Scientist: What is the target?

Colleague: It is a Pseudomonas protein annotated as containing an antirepressor Ant N-terminal domain. The site lies near the C-terminal end of the sequence, mostly on strands, with neighbouring loops and helices. All structures and binding effects discussed here come from computation, and none is measured.

Scientist: The target sequence is: MSAVQQLISVPFYEDTVVLLGQDDHPYVAMKSVVSNMGLDWKSQHVKLKANSDRWGMVEITTPSVGGPQISSCLPLRKLASWLMTISPNKVKPELRDKIVRYQNECDDALWDYWIKGSATRPGAQPVNQRIAMSRHRLALGKELLRTRDAGMRQMIHQQLDEVSRAMGLPTPAIDSLGYAAPAVPDVLAEFWAALAVLEQKGVAYNHASNANVLAINLPEISRLLIEHGQPLRVDNTLKQALWQSPAPRCLRKNHPVTSQHTGKSVRCWVFEQPTT

The starting design, a 93-residue minibinder, is: GIDQLPLSIPFLYKGLPAIADVNLDKKFGVKVYVYPKEYEDNDDMEVIEKLSKLFDPDLIKELIDAVERFRKDPNQTVEELEAELLAIAEKYN

In silico complex, binder last:
Amino acid sequence: MSAVQQLISVPFYEDTVVLLGQDDHPYVAMKSVVSNMGLDWKSQHVKLKANSDRWGMVEITTPSVGGPQISSCLPLRKLASWLMTISPNKVKPELRDKIVRYQNECDDALWDYWIKGSATRPGAQPVNQRIAMSRHRLALGKELLRTRDAGMRQMIHQQLDEVSRAMGLPTPAIDSLGYAAPAVPDVLAEFWAALAVLEQKGVAYNHASNANVLAINLPEISRLLIEHGQPLRVDNTLKQALWQSPAPRCLRKNHPVTSQHTGKSVRCWVFEQPTT
Amino acid sequence: GIDQLPLSIPFLYKGLPAIADVNLDKKFGVKVYVYPKEYEDNDDMEVIEKLSKLFDPDLIKELIDAVERFRKDPNQTVEELEAELLAIAEKYN
């Protein structure tokens, strides 16, 4: 009968044999551990067996060259507690500093757990920390998507880069997550300039009867611009810019407005105009 | 003063996603159009007008009447009007 054997790197026992018990929990074969530390196996075995409620020692049978072998095993979760009971003076001299360092780390972890409510191994990134970093990275991406100020976008992207690299993930390009207000050409400035030419020529393009409102039909505007030598493409890029316009502020897109020129309804993009 | 009031109220009409577009104009009064949400980007006002005629005329009348009451009440806010319009529209789901 074969047993599953694994080499697991524990804090200072690289060749420690770990076996699965019948309860599917990991156990450590203790004879080699005790012997490798320079301790007396007979003495330690008696102590561990005498207090089975504390230690939970079990016997696990494994195959070997000479037939089945019985190993006295300690639950892996108990190994640290057992190491805390060991006098450093009784182990091999080359292990004493390691034992003391390990015992001190365990003291700190117990202090953190019982007093602070959680304990985290130094240098580890526990699952909850990775979740928090992922949430922060997503929040930075969302904020970058909605921020239009170029300087603020660079500051947000720098933080996104820092957290992405800490997680071992690629940093999205700054322009893949929204964009700053257009630098050159300014499609809104071109559009408003084209409307100003229509205005100077006396073209009646504003359907709103209220001077504080601009209501324009984009197909009509496109036709009028062509007719007056101002070809400007009314495409999705311009429509997105119009929807995002801060001045004049866009109030509605494709809203029916009763035209002051005809008395009939026209589907209009509606903007708030400041009074001058 | 409210001389031009473009309001857009999304709702369900007998389970169908729809939009009620309301316009209050000082010169031309109140106009209401109701149409399926899938037509919200359609530029053709004739299509919108034809679709609006397929809705319950009582819905359209109630929406118009609510905006007319708002026009005559100097103390009613736009937010209160929007809530009233939504409540009217929800009756037709």

How do they meet?

Colleague: Residues numbered above 200 are the target's, and the lower numbers are the binder's. The binder's three strands lie against the target's, with backbone hydrogen bonds from P6 to R252 and from V22 to H255. A loop and the first helix reach R267. Each variant is built on the best design so far, the reference, and compared with it.

Scientist: What does N23T do, on the binder's second strand?

Colleague: It outperforms the starting design in silico and becomes the reference. N23 only brushes the target from H255 to T258, whereas T23 hydrogen bonds to H255 and the backbone of P256. Threonine suits strands, and its hydroxyl seems well placed here. The gain comes despite D21, Y35 and Y39 losing polar contacts with R267.

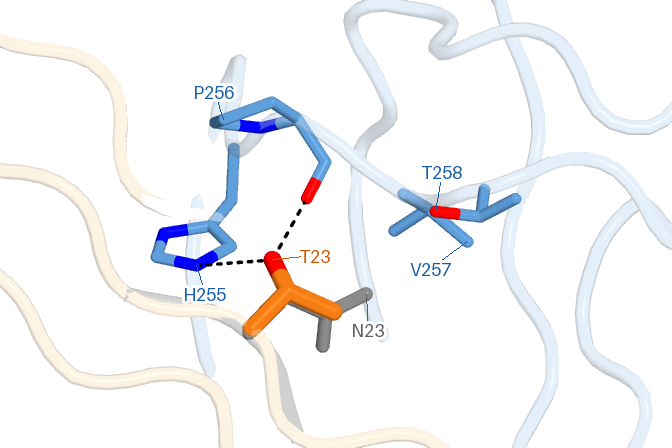
N23T beside H255, P256, V257 and T258, with the old side chain gray, the new one orange and target residues blue. Only one of the repeated predictions is pictured each time, with dashes for its possible hydrogen bonds; the discussion ignores those that don't recur across predictions.

Scientist: And Y35W, on the third strand?

Colleague: That variant underperforms in silico. Either ring only grazes R267, but contacts shift elsewhere: L7 and K31 gain some, while the hydrogen bonds from T23 to H255 and from E40 to R267 disappear. The larger ring may disturb how the binder sits.

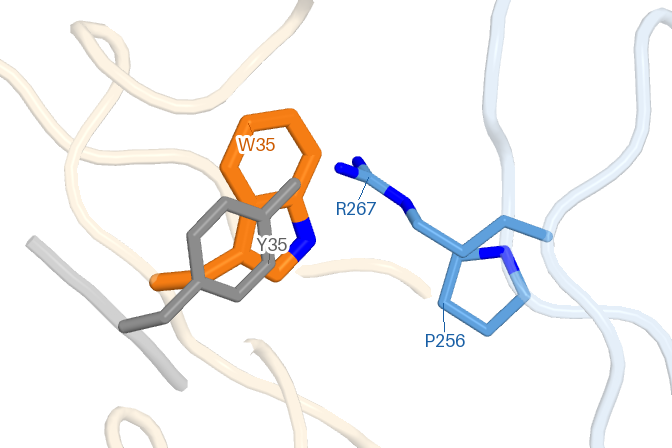
Y35W with target residues P256 and R267.

Scientist: Suppose Y33T is combined with M45D, in the first helix.

Colleague: The pair underperforms badly in silico. In the reference, Y33 and M45 both rest against P256 and S265, and M45 also reaches V266 and R267. The variant cannot be placed reliably. Stripping nonpolar bulk from that shared patch is a plausible cause, though the two mutations cannot be judged separately.

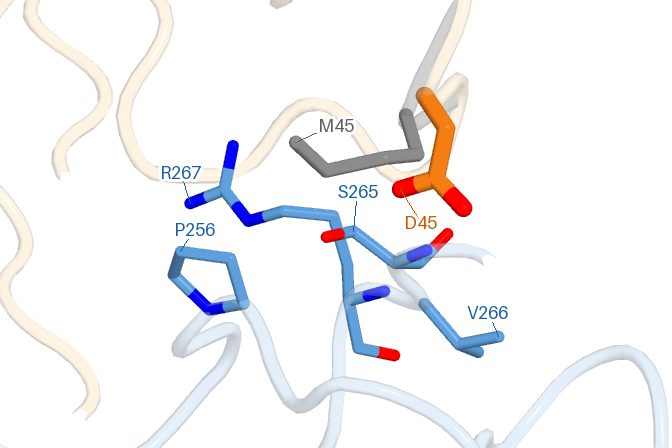
M45D laid onto the earlier design's pose, with P256, S265, V266 and R267.

Scientist: What about Q4A, in the N-terminal loop?

Colleague: It ties with the reference in silico, so Q4 stays. Alanine still touches N210 but no longer reaches V213, and D21, Y35 and Y39 recover their contacts with R267. The glutamine side chain appears dispensable.

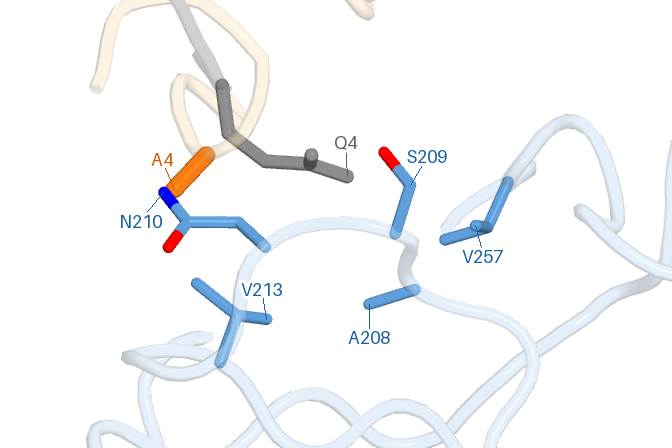
Q4A near S209, N210 and V213.

Scientist: How does M45A fare?

Colleague: It underperforms by a wide margin in silico. Methionine spreads across P256, S265, V266 and R267, and with alanine the binder's placement becomes uncertain. Since this is a single mutation, it suggests that the long, flexible, nonpolar side chain is an anchor.

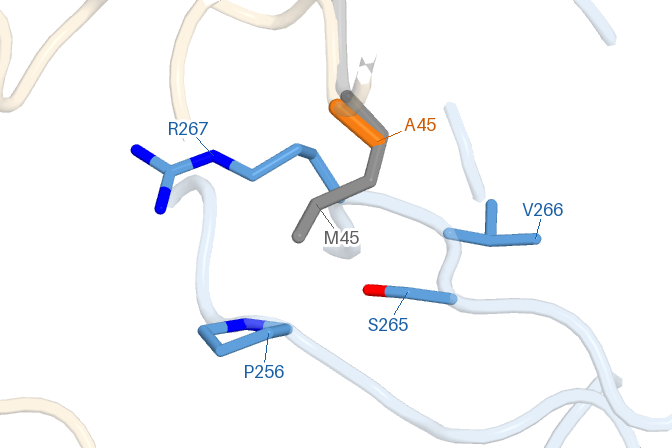
M45A with P256, S265, V266 and R267.

Scientist: And P6Q, on the first strand?

Colleague: In silico it makes no real difference, and the reference stands. Glutamine keeps the backbone hydrogen bond to R252 and the contact with H255, but gives up proline's packing against R252. Again D21, Y35 and Y39 regain contacts with R267, without net benefit. Proline itself seems unnecessary.

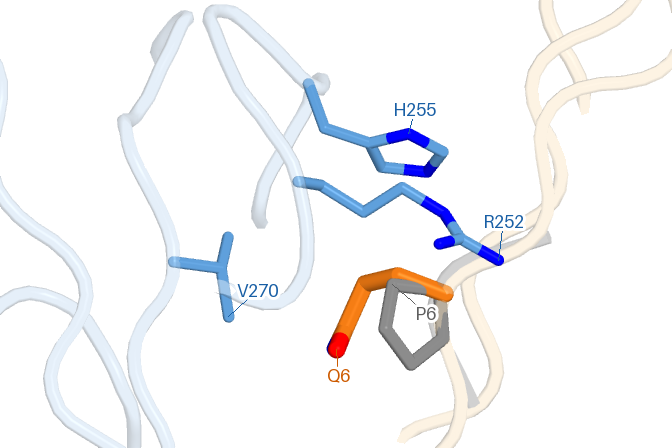
P6Q beside R252, H255 and V270.

Scientist: What happens with Y35N?

Colleague: This one underperforms severely in silico. Y35 has only a glancing contact with R267, yet the variant has no dependable binding arrangement, so direct contacts don't explain the loss. With both a larger and a smaller replacement doing worse, tyrosine may be fitted to the binder's own structure.

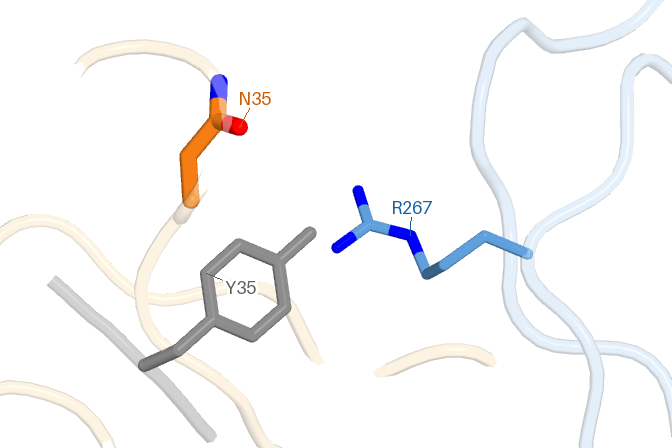
Y35N laid onto the earlier design's pose, next to R267.

Scientist: Take I48T, in the helix.

Colleague: The variant is level with the reference in silico and is not kept. Isoleucine leans on R267, while threonine hydrogen bonds to it. Q4 and K31 gain hydrogen bonds, and T23 loses its bond to H255. Arginine offers both an aliphatic stem and a polar tip, which may be why either residue serves.

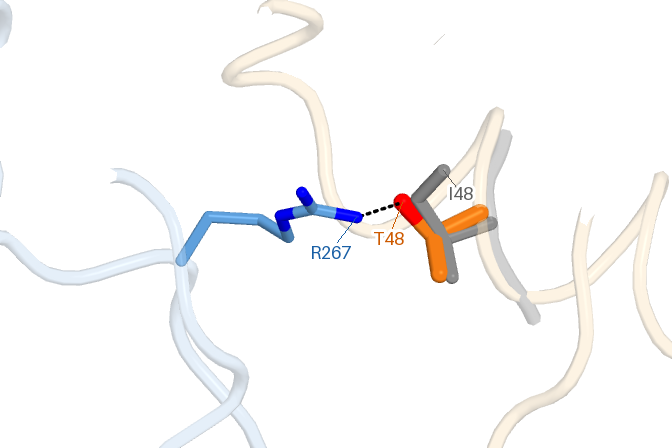
I48T against R267.

Scientist: How about L7F, on the first strand, with E40N in the loop before the helix?

Colleague: Together they underperform in silico. L7 sits at the fringe of R252 and H255, and E40 makes a backbone hydrogen bond to R267. The variant's position is too uncertain to read new contacts. Added bulk or lost negative charge could be responsible.

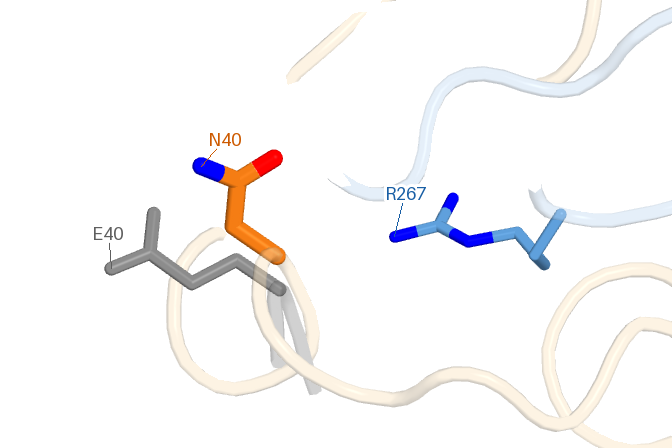
E40N near R267.

Scientist: What comes of Y33F with the loop mutation D43E?

Colleague: This variant outperforms the reference in silico and replaces it. F33 still covers P256 and S265, although the hydrogen bond to S265 goes with the hydroxyl. E43 keeps aspartate's contact with P219 and, being one carbon longer, forms a salt bridge with K239. F28 slips off S259. The bridge is an appealing explanation, but this comparison cannot divide the credit.

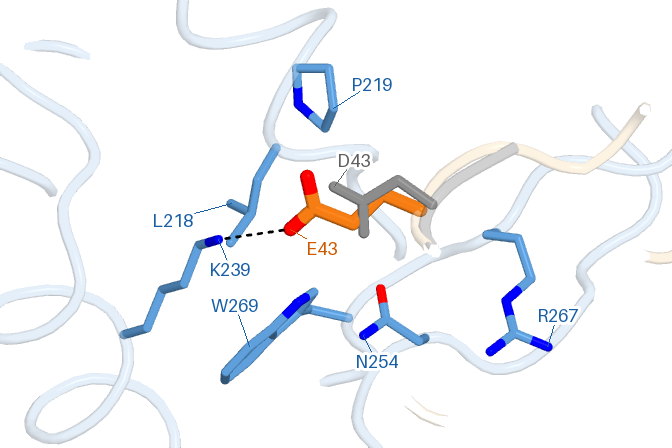
D43E among P219, K239, N254 and R267.

Scientist: Then what does E43K do?

Colleague: It underperforms heavily in silico. Where glutamate paired with K239, lysine would bring positive charge toward positive charge. Repulsion is a reasonable inference, though the variant settles into no trustworthy pose that could show it.

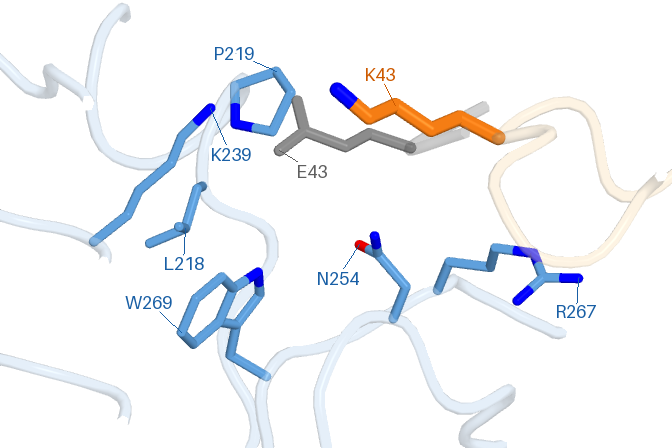
E43K with P219, K239, N254 and R267.

Scientist: And E43R?

Colleague: Arginine also underperforms by a large margin in silico. It cannot replace glutamate's salt bridge to K239, and the binder's placement is again unresolved. Two differently shaped basic side chains giving the same result points to charge as the problem.

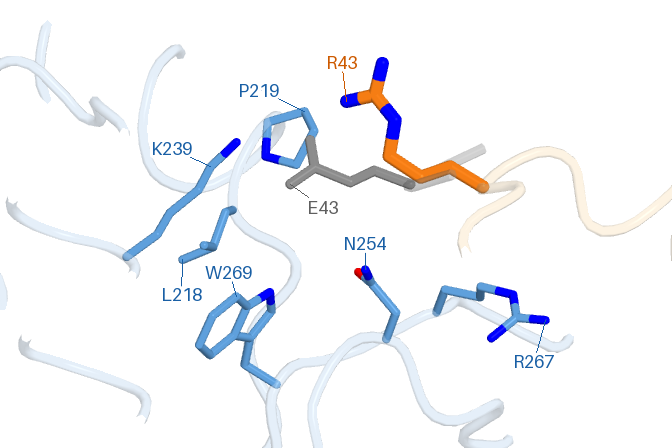
E43R with P219, K239, N254 and R267.

Scientist: What about K31G, on the third strand, plus D41S in the loop?

Colleague: In silico, the combination greatly underperforms. K31 hydrogen bonds to T258, while glycine holds no lasting contact. S41 gains a backbone hydrogen bond to N254, which D41 only skims, but T23 loses its bond to P256, F28 leaves Q260 and M45 leaves V266. Glycine may loosen the strand, or removing an acid near K253 may hurt.

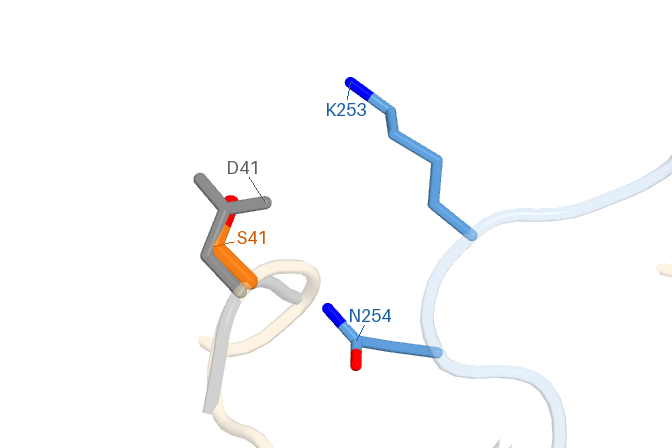
D41S beside K253 and N254.

Scientist: How does P6F compare?

Colleague: It strongly outperforms the reference in silico and takes its place. The backbone hydrogen bond to R252 and the contact with H255 remain, and the ring trades proline's packing on R252 for V213 and V270. F28 also returns to S259. Phenylalanine probably buries a hydrophobic patch that neither proline nor glutamine covers.

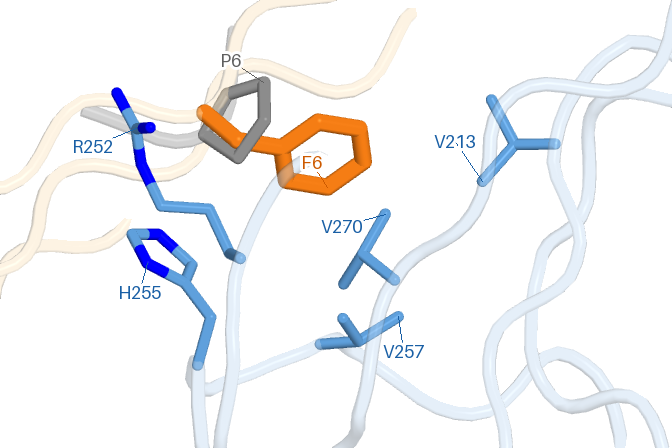
P6F among V213, R252, H255 and V270.

Scientist: Suppose F6Y is paired with D21Y, on the second strand.

Colleague: That variant underperforms drastically in silico. F6 nestles against the valines and D21 lies along H255 and P256, but with both tyrosines no convincing complex emerges. A hydroxyl may be unwelcome in the hydrophobic patch, or a ring at 21 may crowd the strands. Neither mutation can be blamed alone.

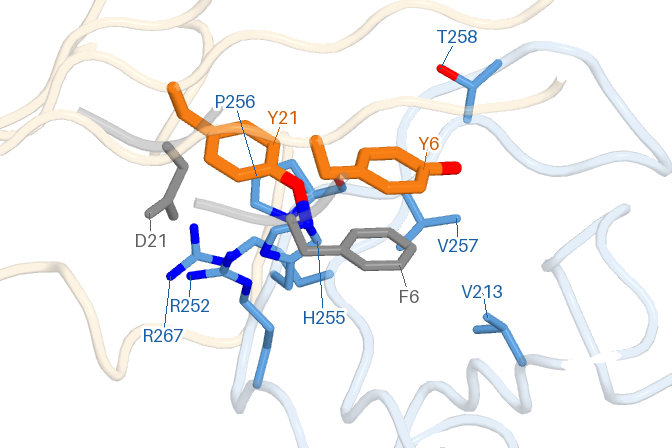
F6Y and D21Y with V213, R252, H255, P256 and R267.

Scientist: What does E43K do now that F6 is present?

Colleague: It still underperforms sharply in silico. This time the contacts are readable: K43 touches P219 but puts its positive charge close to K239, where glutamate made a salt bridge. D41 also loses the salt bridge it has with K253 in this reference. That supports the idea of repulsion.

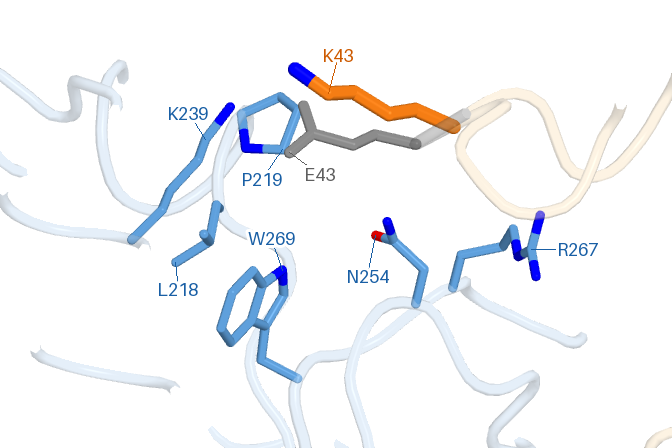
E43K in the F6 design, with P219, K239, N254 and R267.

Scientist: And F33Y, restoring the original residue?

Colleague: It matches the reference in silico, so F33 stays. Both rings cover P256 and S265, and tyrosine's extra hydrogen bond to S265 brings no evident advantage. That suggests D43E supplied the earlier paired gain, although this comparison is made with F6 present.

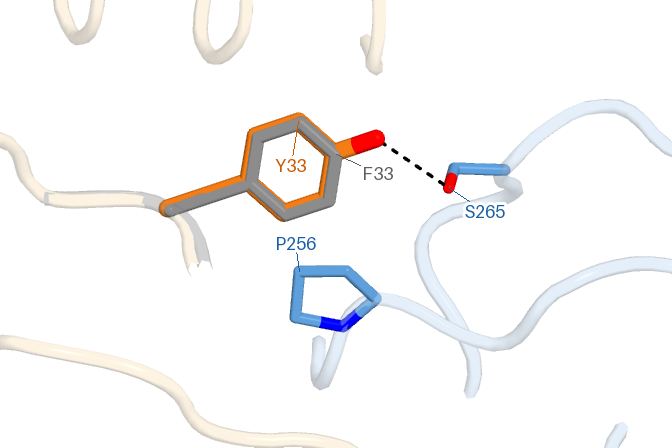
F33Y against P256 and S265.

Scientist: Which design is best overall?

Colleague: The one carrying P6F, N23T, Y33F and D43E. It far outperforms the starting design in silico, and its interface is predicted with confidence.

Its sequence is: GIDQLFLSIPFLYKGLPAIADVTLDKKFGVKVFVYPKEYEDNEDMEVIEKLSKLFDPDLIKELIDAVERFRKDPNQTVEELEAELLAIAEKYN

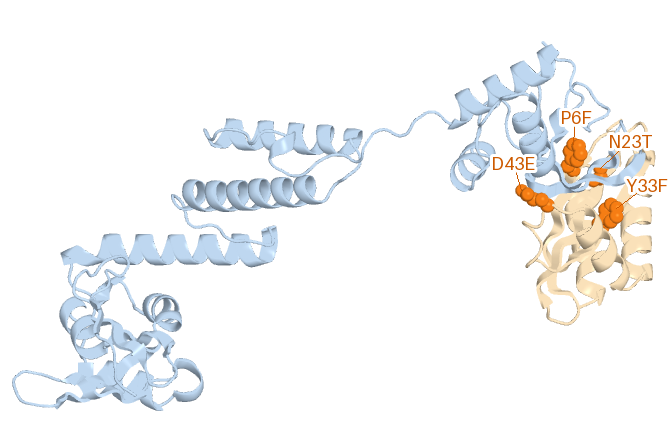
The final complex, with the target pale blue, the binder pale orange and side chains that differ from the start as orange spheres.

Scientist: So what does this target want from a binder?

Colleague: The predictions favor strands held by backbone hydrogen bonds to R252 and H255, with nonpolar anchors around them. Those are phenylalanine at 6 against V213, H255 and V270, methionine at 45 across P256 and S265 to R267, and phenylalanine or tyrosine at 33. They also favor threonine at 23, bonding to H255 and P256, and glutamate at 43, facing K239. Tyrosine is preferred at 35 despite its slight contact, while positions 4 and 48 tolerate the smaller residues tried.

The clearest things to avoid, for predicted binding, are positive charge at 43, truncating M45, and asparagine or tryptophan at 35. The paired mutations Y33T with M45D, L7F with E40N, K31G with D41S, and F6Y with D21Y are disfavored too, though each member's share is unknown.